# Designing a helical minibinder against a DUF1905 protein

The target is a bacterial DUF1905 domain-containing protein, and the sequence used may be just one domain of it.

Target sequence: MDVHFTGEIFHWRGPSPYHFVAVPEDESTDIQATSTSVSYGWGMIPVTARIGDTEWTTSLYPKDGKYLLPIKDAIRKAESLEEGHTVTAHLHIAL

The starting binder is a 63-residue minibinder: MSEKTRKVIDDYIDEFSEFMSNVAKVLESGEDEVTPEDIFEEFIILFYDFLATLRKAIEEELQ

Folding the sequences together gives this model.
Amino acid sequence: MDVHFTGEIFHWRGPSPYHFVAVPEDESTDIQATSTSVSYGWGMIPVTARIGDTEWTTSLYPKDGKYLLPIKDAIRKAESLEEGHTVTAHLHIAL
Amino acid sequence: MSEKTRKVIDDYIDEFSEFMSNVAKVLESGEDEVTPEDIFEEFIILFYDFLATLRKAIEEELQ
């Protein structure tokens, strides 16, 4: 399953300087409906993500009816991303 | 164990060490905005990142 979306990068208020982009509601609903057989515990869904030229493996975190795509500092620095930037993300979910 | 699988483990040892250091800073500073729930959610995200990456490395090693 391949999904792409755009979203604004935001900062999480946790102990680490974690950044996220939310998968929009329509795409999140499609992911949830298609990916139940591949979800980990806590509803985490393993994905291969790509922003710009950088590809990495992570998991989507379900929160408030949407999925959040975590963006590690290494990825953010590689693509020169900052809070408030709008990005296009591509997700591949192996079903 | 393959070099790829060892690298995954070593990289995530560093990631978890950094996470715990950040938790310690929060606890020492007394920041009111960070809740126990915020800490737990970040741990889950990092832990399942590790499990997914490790599983992939092991599956490739066994092929």

The site on the target is a strand surface including Y18, F20, T57 to S59, Y61, K63, P70 and K72. One neighboring loop runs from W12 to P17, and another carries Y40, G41, W42 and M44. The binder lays helix 2 across the strands, while helix 1 meets target P15, S16 and K72.

All structures and binding changes here are computed predictions, not observations. Each design is built from and compared with the reference, meaning the best design so far. Mutations always refer to the binder.

## Helix 2 and the target loops

The predicted effect of E41L, E42L and A52L together is that binding gets neither stronger nor weaker. Binder L41 keeps target W12 but gives up a hydrogen bond to Y61 and a salt bridge to K63. Binder L42 trades hydrogen bonding with target S16 for contact with W12, and binder L52 reaches target T58. Added nonpolar contact may offset the polar losses.

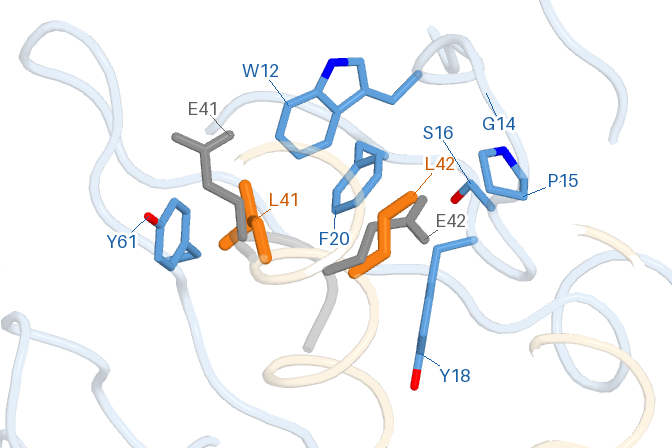
E41L and E42L near target W12, P15, S16 and Y61, with old side chains gray, new ones orange and target residues blue. The close-ups each come from a single predicted structure, whose polar contacts are dashed; the text follows the consensus of the predictions, so the two can differ.

Incorporating F40V and Y48N is predicted to leave affinity about the same. Both positions lose target W42, but binder N48 stays against target Y40 and M44 and hydrogen-bonds to S59, which may compensate.

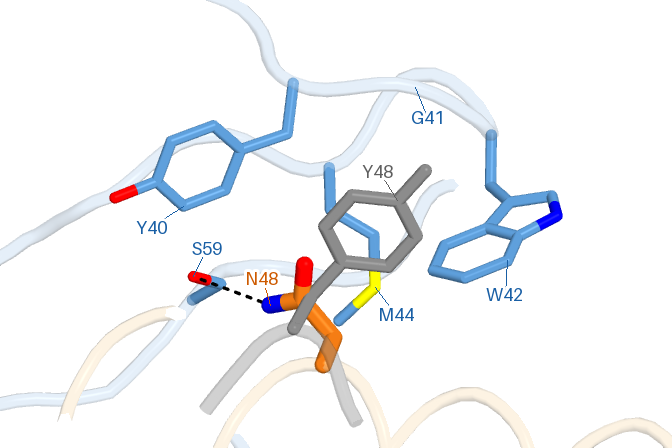
Y48N with target Y40, W42, M44 and S59.

The E42Q design is expected to bind about as tightly as the reference. The amide hydrogen-bonds to the backbone of target W12 and S16, but loses the S16 side chain and P15. The starting binder remains the reference.

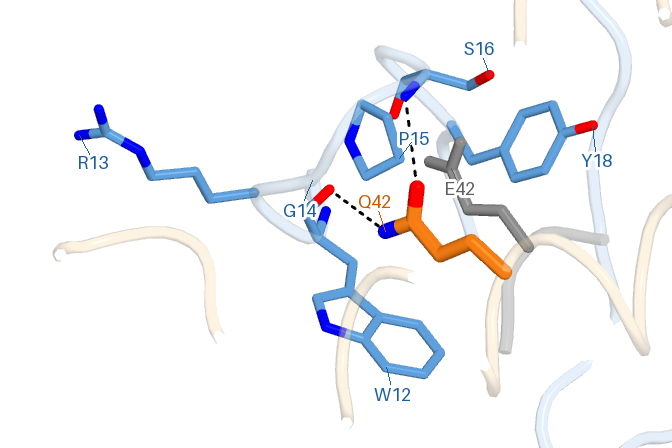
E42Q beside target W12 to S16 and Y18.

## The strand surface and its borders

For D38E with D49A, the computed result is a gain in binding, and this becomes the reference. Binder E38 loses the salt bridge to target R13. Binder A49 still touches target T58, without aspartate's bonds to T58, S59 and K72. Burying a carboxylate may have cost more than those bonds repaid, though this design alone cannot separate the mutations.

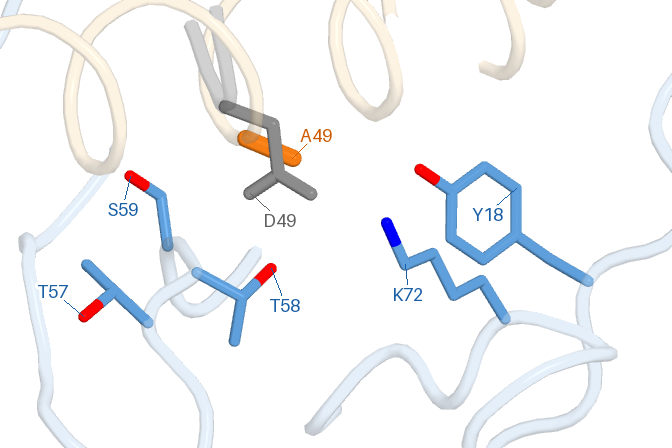
D49A with target Y18, T58, S59 and K72.

With F19Y and I44Y, binding is predicted to weaken greatly. In the reference, binder F19 rests on target P15 and S16, and binder I44 on target W42 and M44. The mutant cannot be placed reliably, so crowding by the larger ring at 44 is only a guess.

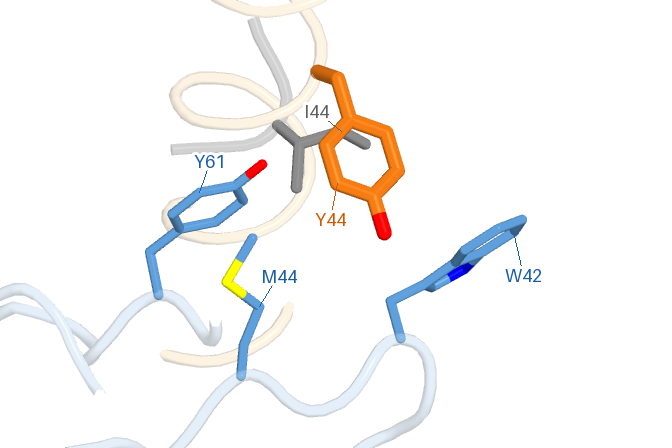
I44Y with target W42, M44 and Y61.

In silico, affinity declines sharply with L46F and R55E. Binder L46 lay against target Y18, while binder R55 only grazed target Y40. No dependable complex emerges to show whether bulk or charge reversal is responsible.

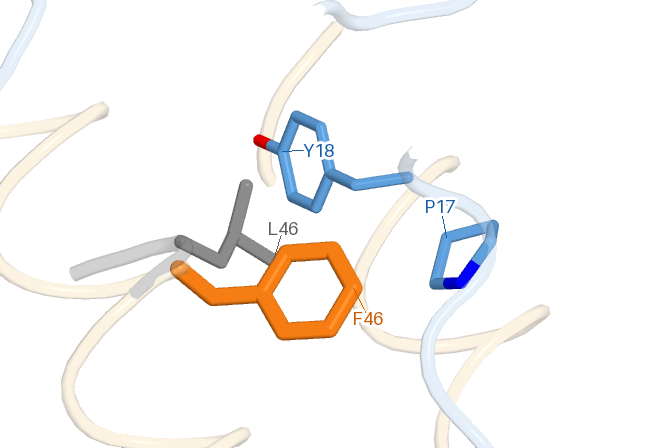
L46F beside target P17 and Y18.

## Around target W12, P15 and Y40

E38D with E42Q is predicted to give stronger binding, and both are carried forward. The restored binder D38 hydrogen-bonds to target W12, where E38 had no lasting contact. Binder Q42 extends backbone hydrogen bonding from target S16 to W12 and R13. An amide both donates and accepts hydrogen bonds, which plausibly suits this loop, although E42Q alone was neutral earlier. This design differs from that earlier one only by D49A, which supports a benefit from the alanine.

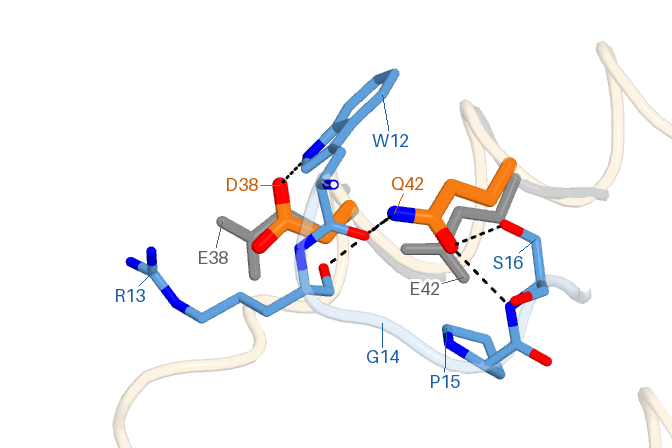
E42Q and E38D with target W12 to S16.

Incorporating R55Q is predicted to boost affinity, and it joins the reference. Where arginine only brushed target Y40, glutamine hydrogen-bonds to it. The mutation stands alone, and that bond late in helix 2 is the likeliest explanation.

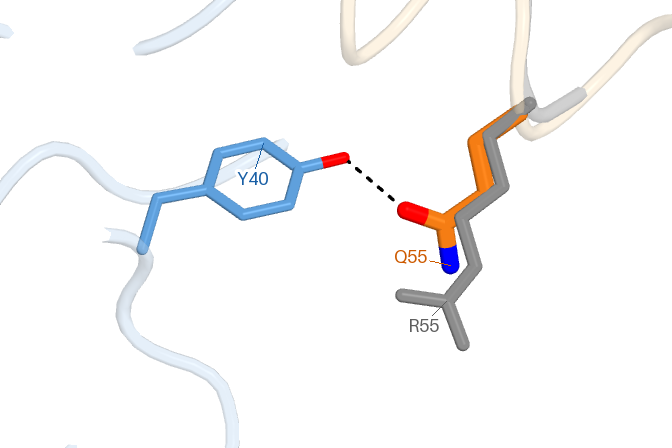
R55Q beside target Y40.

The design with only F19Y is expected to bind about as tightly as the reference and is not kept. Either ring lies on target P15 and S16, so the hydroxyl seems to add little. This casts suspicion on I44Y in the earlier pair, though the background has changed.

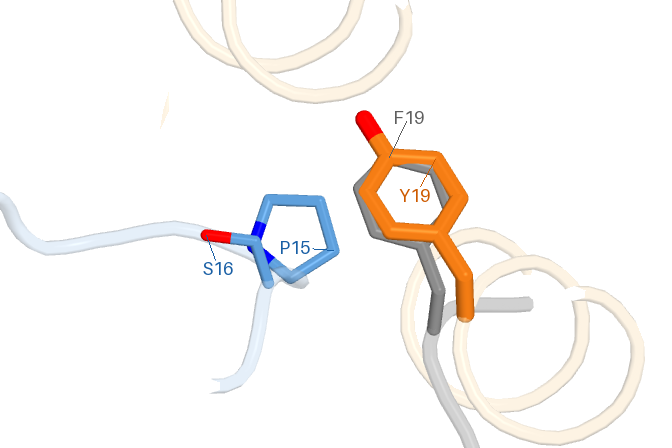
F19Y with target P15 and S16.

For E33D with P36A, computed binding is level with the reference, which stays. In the binder's loop, D33 keeps a backbone hydrogen bond to target R13 and also leans against it. Neither proline nor alanine at 36 holds a target contact.

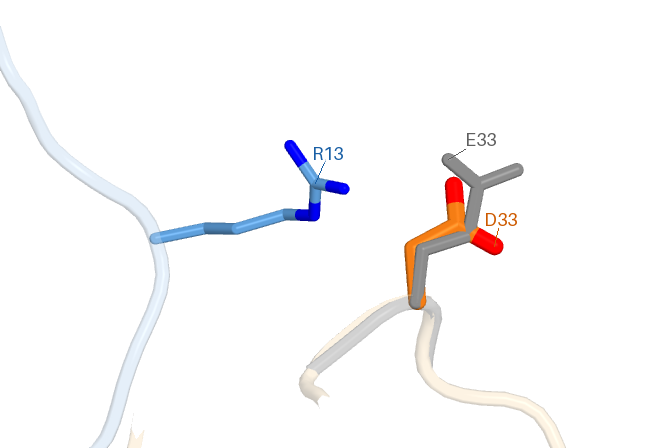
E33D beside target R13.

E15Y and Q42L together are predicted to give much weaker binding, and the binder's placement is uncertain. These side chains cannot reproduce binder E15's salt bridge to target K72 or binder Q42's hydrogen bonds to the target loop. Leucine at 42 was tolerated in the first design, however, so it cannot simply take the blame.

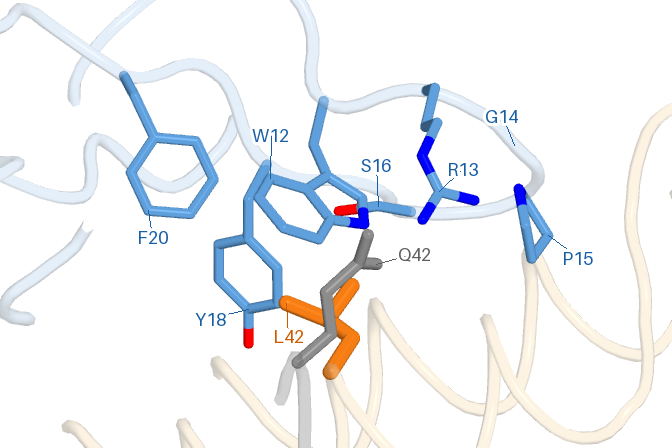
Q42L with target W12 to S16, Y18 and F20.

## The middle of helix 2

In silico, A49Q lowers affinity. Alanine simply touched target T58, whereas glutamine also hydrogen-bonds to target Y18 and T58 and reaches K72. As with aspartate, the extra bonds may not repay fitting a larger polar group here.

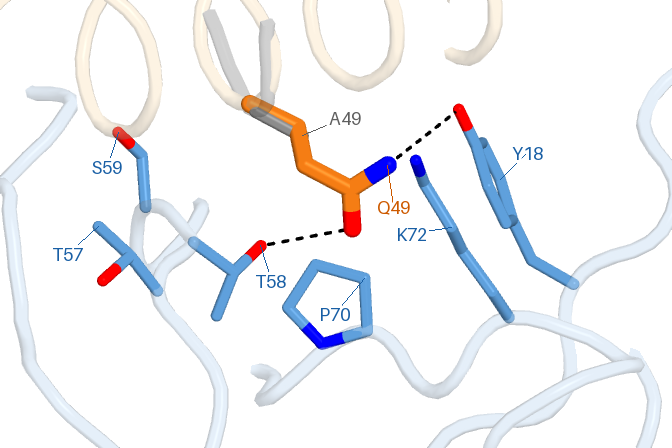
A49Q with target Y18, T58 and K72.

For E41K with Y48S, the predicted effect is far weaker binding. Binder K41 loses target Y61 and puts a positive charge beside K63, formerly a salt bridge partner. Binder S48 keeps only target M44 from tyrosine's broad footprint. Earlier designs tolerated L41 and N48, so repulsion or the very small serine may matter more than losing the original residues.

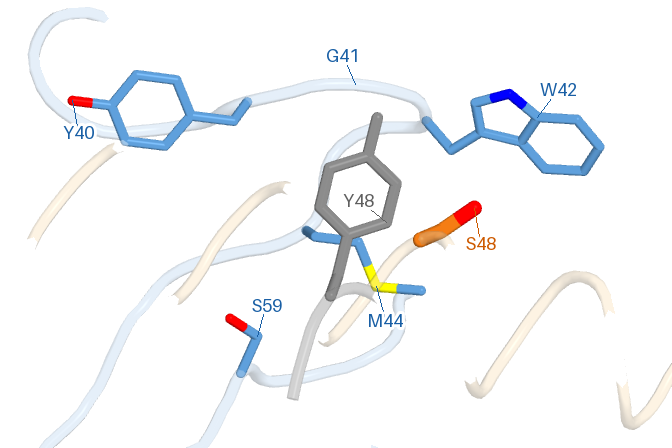
Y48S with target Y40, W42, M44 and S59.

Incorporating Q42W, I45Y and K56N is predicted to reduce affinity severely, leaving no trustworthy bound structure. In the reference, binder Q42 bonds to the target loop, binder K56 touches target T57, and binder I45 nestles among target W12, Y18, F20, Y61 and P70. The big aromatics may overfill this region.

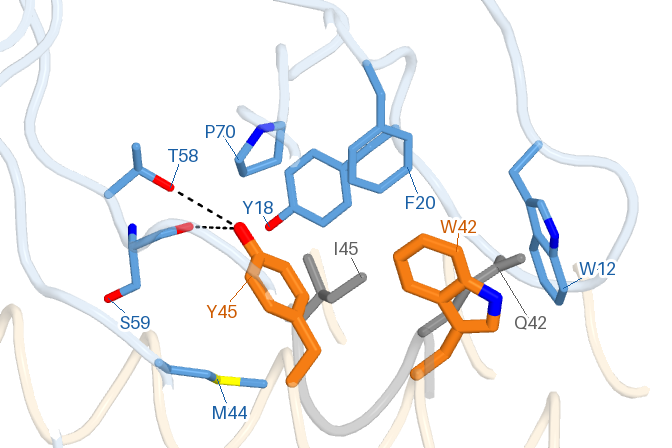
I45Y and Q42W with target W12, Y18, F20 and P70.

## Helix 1 and the interface rim

For A24K, L27F and T53A, the computed result is a gain in binding, and all three enter the reference. Binder positions 24 and 27 have no persistent target contact before or after. Position 53 loses its hydrogen bond to the backbone of target T57 and now only skims that residue. A salt bridge appears between binder D11 and target K72, but the mutated residues' own contacts do not explain the gain.

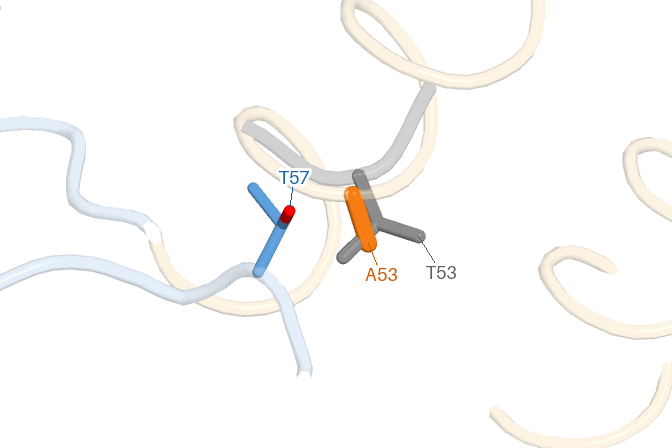
T53A beside target T57.

With F19Y and E33D, binding is predicted to weaken, although each appeared in a neutral design before. Binder Y19 still meets target P15 and S16, and binder D33 still meets target R13. Binder D11 and E15 lose their salt bridges to target K72, which may reflect a shift of helix 1.

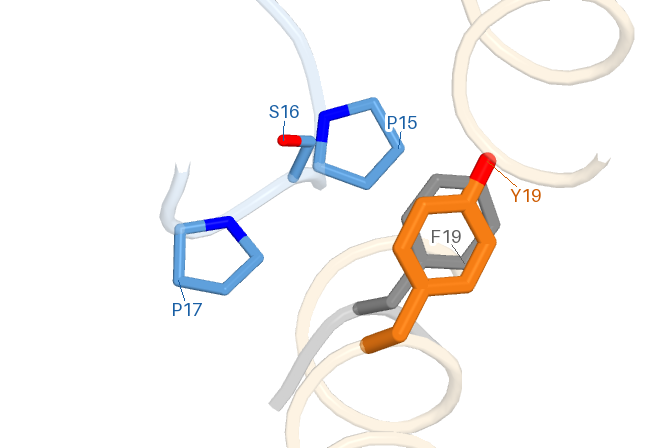
F19Y with target P15, S16 and P17.

## The whole interface

The best design carries A24K, L27F, E42Q, D49A, T53A and R55Q. It is predicted to bind far better than the start, with a confidently modelled interface.

Final sequence: MSEKTRKVIDDYIDEFSEFMSNVKKVFESGEDEVTPEDIFEQFIILFYAFLAALQKAIEEELQ

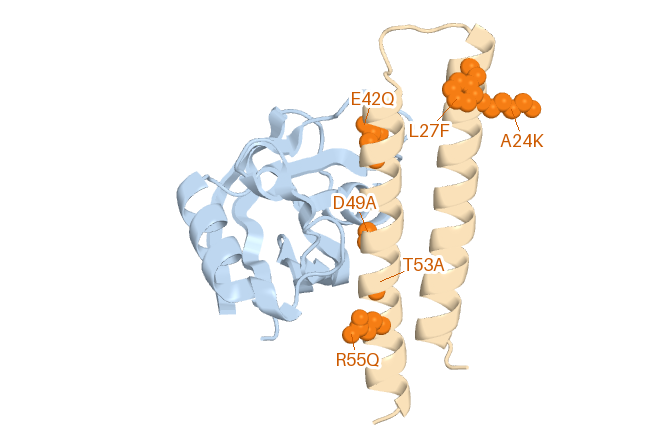
The final complex, with the target pale blue, the binder pale orange and side chains that differ from the start as orange spheres.

The predictions favor a largely nonpolar face on binder helix 2: I45 in the target's aromatic pocket, I44 and Y48 against target W42 and M44, L46 on target Y18, and a small alanine at 49. Around it, they favor glutamine at 55 for target Y40 and, alongside D38, glutamine at 42 for the target's W12 loop. Binder F19 covers target P15, while acidic side chains at 11, 15 and 41 complement target K72 and K63.

They disfavor larger polar residues at 49, even ones that add hydrogen bonds, and F19Y combined with E33D. They also caution against new aromatics at 15, 42, 44, 45 or 46, lysine at 41, serine at 48 and glutamate at 55, though each of those was tested only alongside other mutations.